A minibinder against a pyridoxamine 5'-phosphate oxidase N-terminal domain-containing protein

The starting design is a 70-residue helical minibinder that lays its fourth helix against the target, a pyridoxamine 5'-phosphate oxidase N-terminal domain-containing protein from the Terrabacteria group. All complexes described here are computed models, and the binding outcomes drawn from them are predictions, not measurements.

Target sequence: MHLPPELLALLRRPSVCFLATSMPDGSPQLTQTWVDTDGTHVLINSVRSHVKTRNIGRDPRVAVAVSDPDHPARYFQVRGRVVETTTEGAVEHIEQLAQKYLGRPYPWYGGRDEERVLFVIEPQSISGTG

Starting binder sequence: SNLDPKRAKKLYKQLLKAVKKGKPIQVIIRLVRKLVKVADKRILRKVLAVLQKNFPGEVQLIDYVQDKIQ

A model of the two together, with the target as the first chain:
């Protein structure tokens, strides 16, 4: 599935992003996170030990909302699947996200021994206003 | 069982003072990291509120604290 040009544009900007994952009891967890894209996938960075990462390991089905911070009603809903959770390139990726969102290097909020992971999300359903 | 309510209250007061004084984000991060080691969820919810009010653009710092509450 191709990412629509308007969604690609939002993913390349410091857009507001919420990620939904499934808790062990099946109920949804929703957290705000940073987001970008490689042109084909939605990319999100997290920590190996975080709840959302354990949720994804158990059930890779996710939903993502990406909205324009200047025009909040302009947003996309993406349902998809995490097809890869990897440490490969994850440190470079969080540094890229920090540059986009903060304009400075990633500050390592949990300490330098934090194991960063990259979620590679394959979109399966996309809807929104473009 | 790393909880230390007396230390957590002291660190929380230090966090409030550092925010009021406009200390660099690195000082805020160090205090938050210490707090997550010793504070119970009640104090961590207060920490979260302080961060969301004063540093709403620090999405990853907020997420770090939220993960410890869940």
């Amino acid at each position: 599935m191709h990412l629509p040009p308007e969604l690609l544009a939002l993913l390349r900007r410091p857009s507001v992003c919420f990620l939904a994952t499934s808790m062990p009891d099946g109920s949804p967890q929703l957290t705000q996170t940073w987001v970008d894209t490689d042109g084909t996938h939605v990319l999100i960075n997290s920590v190996r030990s975080h709840v959302k990462t354990r949720n994804i390991g158990r059930d890779p089905r996710v939903a993502v909302a990406v909205s324009d911070p200047d025009h909040p009603a302009r947003y996309f809903q993406v349902r998809g699947r995490v097809v890869e959770t990897t440490t490969e390139g994850a440190v470079e990726h969080i540094e890229q996200l920090a540059q986009k969102y903060l304009g400075r290097p990633y500050p390592w909020y949990g300490g330098r021994d934090e194991e960063r992971v990259l979620f590679v999300i394959e979109p399966q359903s996309i809807s929104g206003t473009g | 069982s790393n909880l230390d309510p007396k230390r957590a209250k002291k660190l929380y007061k230090q966090l409030l003072k550092a925010v009021k004084k406009g200390k660099p984000i690195q000082v805020i991060i160090r205090l938050v990291r210490k707090l997550v080691k010793v504070a119970d969820k009640r104090i961590l919810r207060k920490v979260l509120a302080v961060l969301q009010k004063n540093f709403p653009g620090e999405v990853q710092l907020i997420d770090y604290v939220q993960d410890k509450i869940q």

Along binder helix 4, V59 and Q60 meet target W34, while Q60, L61 and Y64 gather around target Y109, joined by I29 and R33 from helix 2. Binder E58 and D63 form salt bridges with target R104 and K52, respectively. Toward the binder's C terminus, D67 lies against target H50 and V51, and Q70 reaches target Q29 and V51. Each trial mutates the current lead, initially this design, and is judged against it.

The first trial, V59→F, replaces a helix 4 valine that rests on target Q32, T33 and W34. The result is a large predicted loss. Phenylalanine keeps Q32 and W34 and reaches target V16 and Y101, but leaves T33. The ring is probably too bulky to sit as valine does.

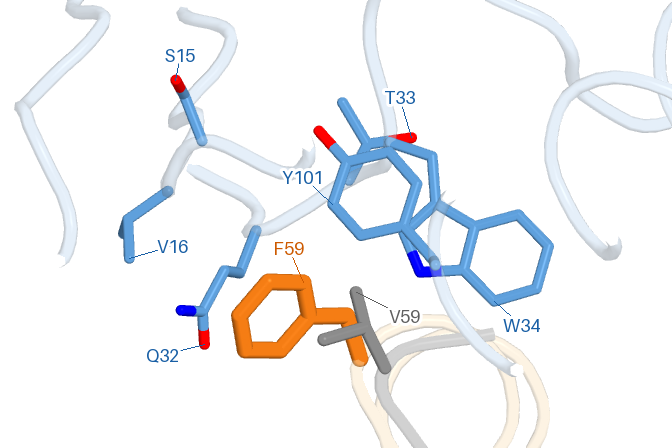
Close-up of V59→F, with the old side chain in gray, the new one in orange and target residues, including V16, Q32, W34 and Y101, in blue. In every panel, a dashed line is a polar contact in that particular model; some don't hold up in repeat predictions, and the text doesn't count them.

V59→D puts an acid in place of the same valine, against target Q32, T33 and W34. This variant is predicted to bind far more weakly. Only the Q32 contact survives, suggesting that a carboxylate, which is costly to strip of water, cannot replace nonpolar packing against the tryptophan.

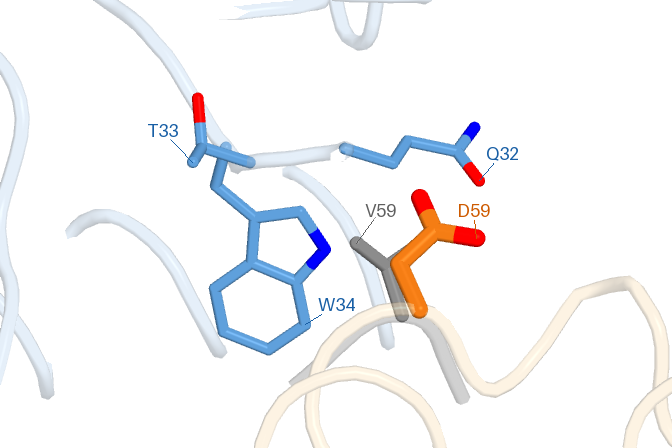
V59→D beside target Q32, T33 and W34.

In helix 2, I25→V shortens a side chain that only grazes target R104. Predicted binding is essentially unchanged, and I25 stays. Valine grazes R104 too, so the missing methyl group seems to contribute little.

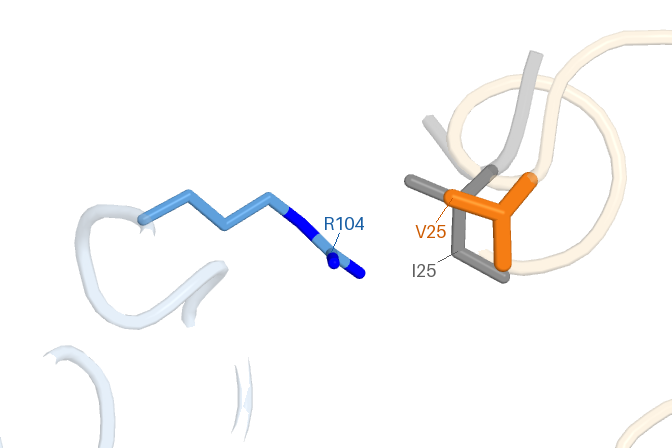
I25→V with target R104.

G57→Q adds a side chain to the loop before helix 4, where glycine makes marginal contact with target L102. There is no appreciable predicted change, and the mutation is set aside. Glutamine remains at the fringe of L102 and apparently finds no useful partner.

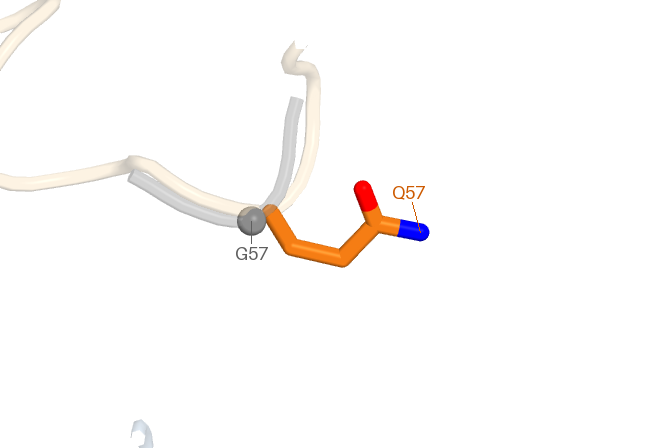
G57→Q, with no target residue near enough to be drawn.

D63→S changes the helix 4 aspartate that pairs with target K52. A large predicted loss follows. Serine still hydrogen-bonds to K52, while binder R33 trades its bond to the backbone of target W108 for packing against Y109. A neutral hydroxyl is probably a poor substitute for a negative charge beside the lysine.

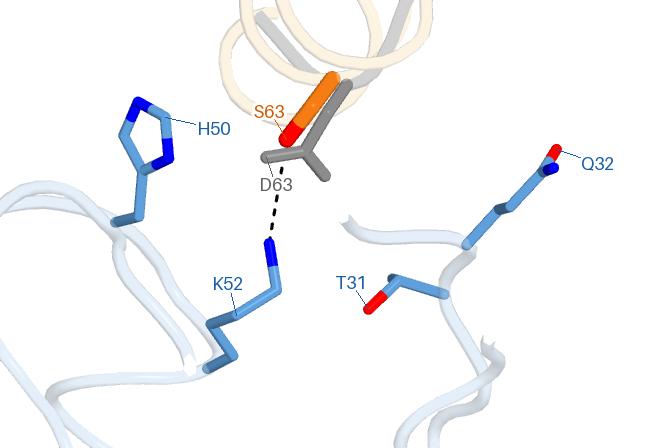
D63→S among target T31, Q32, H50 and K52.

The binder's loop residue E58 forms a salt bridge with target R104 and a hydrogen bond with Y109. With E58→I, the design is predicted to bind more weakly. Isoleucine lies against Y109 but makes neither polar interaction, and binder R33 shifts from bonding with the Y109 backbone to packing against that residue. The added packing seems not to repay the lost polar contacts.

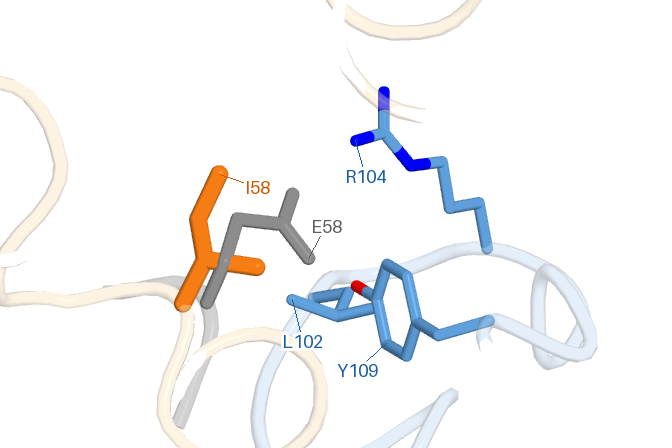
E58→I with target L102, R104 and Y109.

D63→F substitutes an aromatic ring for the acidic partner of target K52. Predicted binding is much weaker. The phenylalanine cannot be placed reliably, so its contacts offer no explanation, although it necessarily gives up the salt bridge.

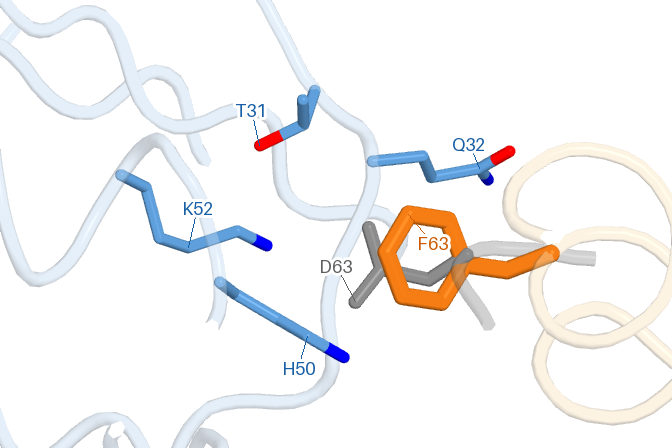
D63→F with target T31, Q32, H50 and K52.

D67→N exchanges an acid for its amide where helix 4 touches target H50 and hydrogen-bonds to the V51 backbone. The trial gives a predicted loss. Both contacts persist, so they do not account for it. The charged form may simply accept the backbone hydrogen bond more strongly.

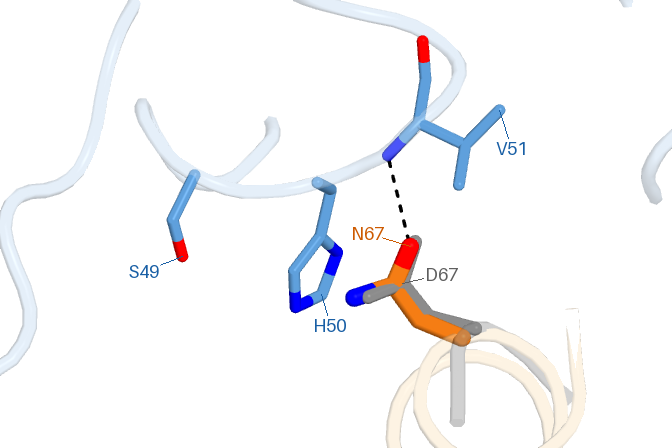
D67→N next to target S49, H50 and V51.

L61→F alters a helix 4 leucine that leans on target Y109. The variant is predicted to bind more tightly and becomes the current lead. Phenylalanine keeps the Y109 contact, and binder R33 now packs against target Y109 and G111 while losing its bond to the W108 backbone. Binder I29 and Q60 also part from target P107 and Y106, respectively. The benefit may come from the ring's fit against the tyrosine or from this wider resettling along the target loop.

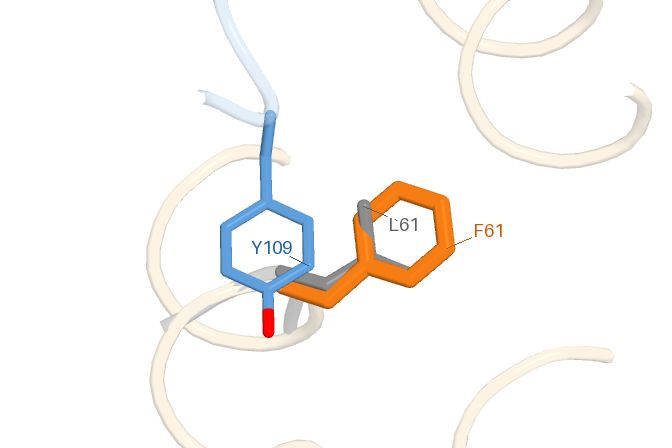
L61→F beside target Y109.

With F61 in place, D63→H puts an imidazole where aspartate bridges to target K52. The predicted loss is large. Histidine touches target T31 and K52 and hydrogen-bonds to the lysine, while binder R33 loses its packing against target Y109. As with serine, a hydrogen bond appears unable to stand in for the charge pair.

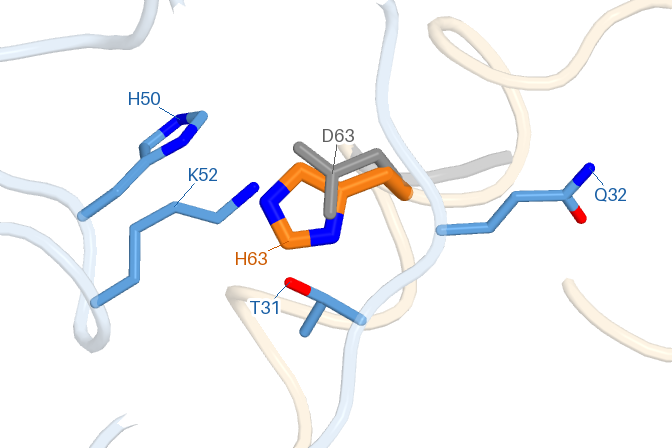
D63→H among target T31, Q32, H50 and K52.

F61→Q replaces the ring resting on target Y109 with a flexible polar side chain. Predicted binding holds about level, and the current lead keeps F61. Glutamine also lies against Y109. The contacts that binder I29, R33 and Q60 lost with L61→F return, while R33 ceases to pack against Y109. An aromatic ring thus seems unnecessary here, perhaps because the two arrangements serve about equally well.

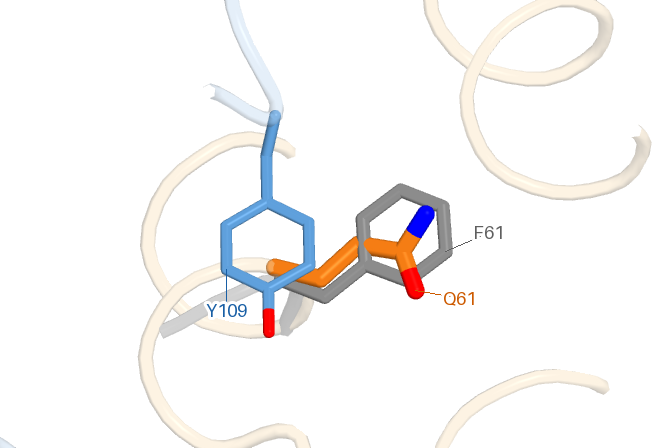
F61→Q beside target Y109.

D63→L exchanges the aspartate facing target K52 for a nonpolar residue of similar shape. This design is predicted to bind more weakly. Leucine contacts only target T31, and binder Q70 loses its hydrogen bond to target Q29. The missing salt bridge is again the likely cost, though the contacts do not show why leucine is less damaging than serine or histidine.

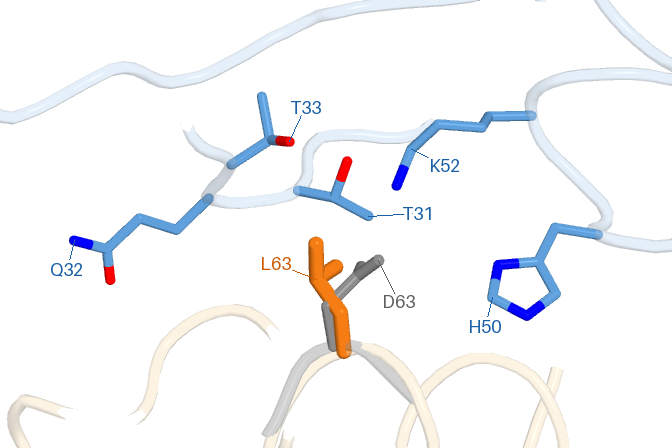
D63→L with target T31, Q32, T33, H50 and K52.

G57→K places a long, positively charged side chain at the loop position that skims target L102. It brings a predicted gain and is carried forward. Lysine only brushes target W34 and L102. Elsewhere, binder Q60 regains target Y106, and binder R33 loses its bond to the Y109 backbone. These shifts leave the cause unclear. Since glutamine made no difference in the starting design, charge or the presence of F61 may matter more than merely replacing glycine.

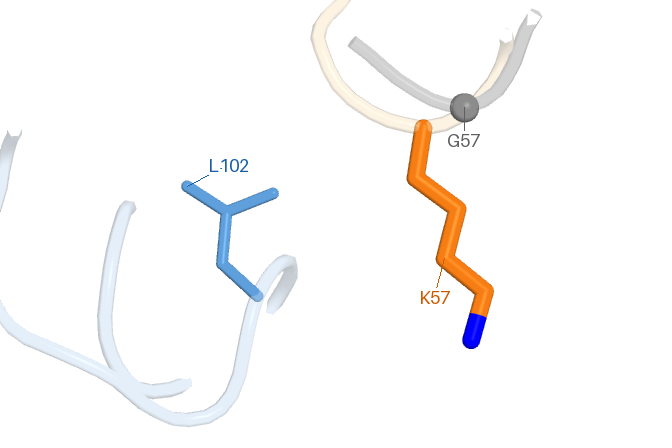
G57→K near target L102.

Q60→P changes a residue near the start of helix 4 that, in the current lead, contacts target W34, I94, Y106 and Y109. The mutant is predicted to bind more tightly and takes over as the current lead. Proline gives up I94 but retains the aromatic partners. Its compact, nonpolar ring plausibly suits them better than an amide does, and in a helix's first turn proline can steady the backbone without breaking helical hydrogen bonds.

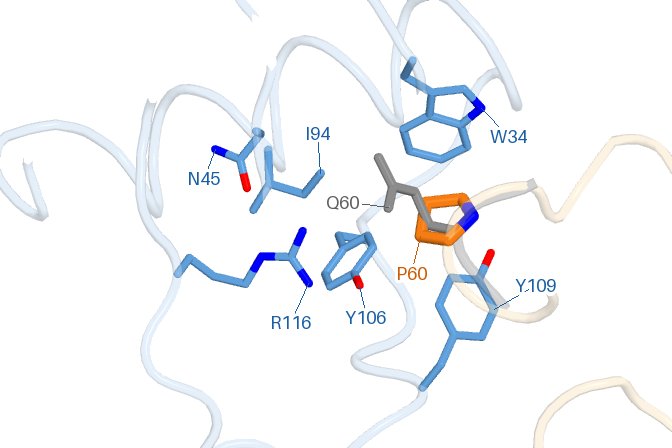
Q60→P among target residues including W34, I94, Y106 and Y109.

V59→I adds a methyl group to the valine seated on target Q32, T33 and W34. The predicted effect is neutral, so V59 remains. Isoleucine holds the same partners, and binder Q70 picks up contact with target V51. The site apparently tolerates modest growth if the side chain stays branched and aliphatic.

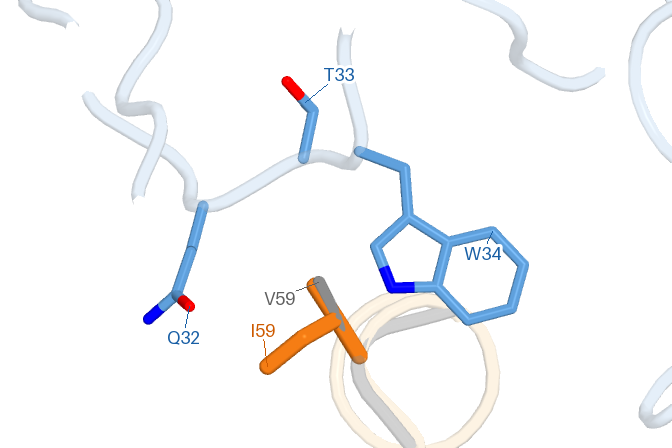
V59→I beside target Q32, T33 and W34.

K23→A trims a binder loop lysine that has no consistent contact with the target. Binding is predicted to stay much the same, and K23 is retained. Alanine makes no lasting contact either, as expected of a position outside the interface.

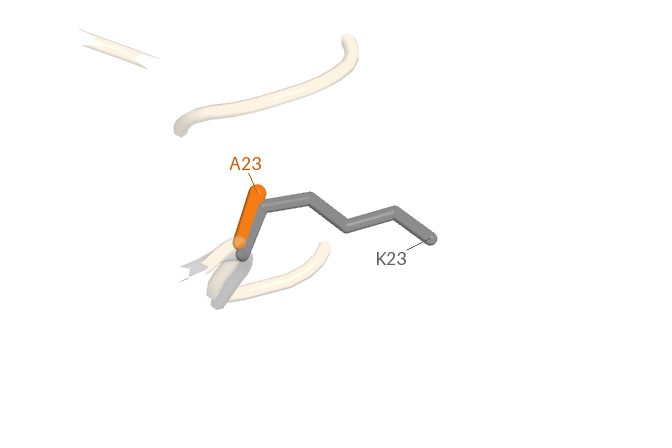
K23→A, with no target residue close enough to show.

D63→W introduces the largest side chain in place of the aspartate paired with target K52. The variant is predicted to bind far more weakly. Tryptophan spreads over target T31, H50 and K52 and hydrogen-bonds to H50, yet this broader contact seems not to offset the lost charge, and its bulk may add strain.

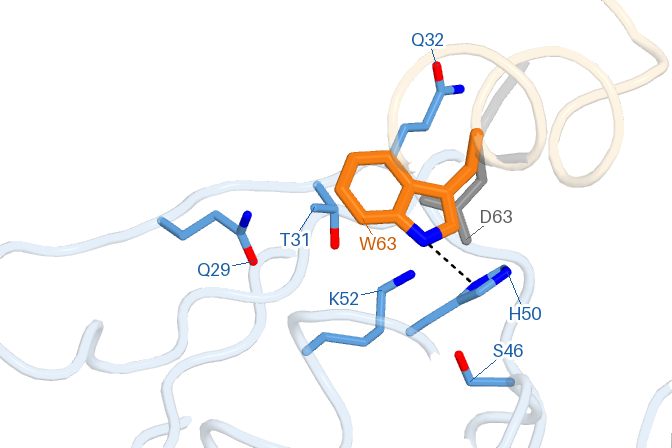
D63→W among target residues including T31, H50 and K52.

The best design overall carries G57→K + Q60→P + L61→F. Its interface is modeled with confidence, and it is predicted to bind far more tightly than the starting design.

Final binder sequence: SNLDPKRAKKLYKQLLKAVKKGKPIQVIIRLVRKLVKVADKRILRKVLAVLQKNFPKEVPFIDYVQDKIQ

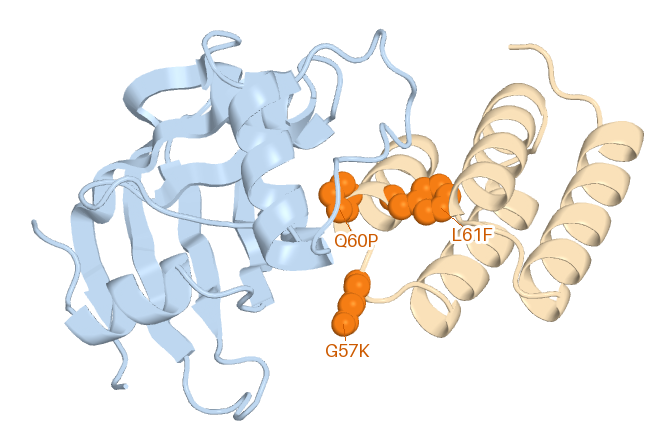
The whole final complex, with the target in pale blue, the binder in pale orange and the side chains that differ from the start as orange spheres.

Against this target, the predictions favor a helix that combines compact nonpolar packing with well-placed acids. Binder position 59 suits valine or isoleucine against target Q32, T33 and W34, and position 60 favors proline over glutamine among target W34, Y106 and Y109. At binder position 61, phenylalanine improves on leucine against Y109, with glutamine performing about as well as phenylalanine. Lysine is favored at position 57 for uncertain reasons, while the mutations tried at 23 and 25 matter little. Binder I29, R33 and Y64 line the target's Y109 and G110, but their preferences remain untested.

Around this core, the predictions favor keeping binder E58 opposite target R104, D67 beside target H50 and V51, and above all D63 opposite target K52, where every replacement tried gives a predicted loss. They argue against an aromatic ring or an acid at position 59, and against trading any of these carboxylates for a neutral side chain, even one that touches more of the target.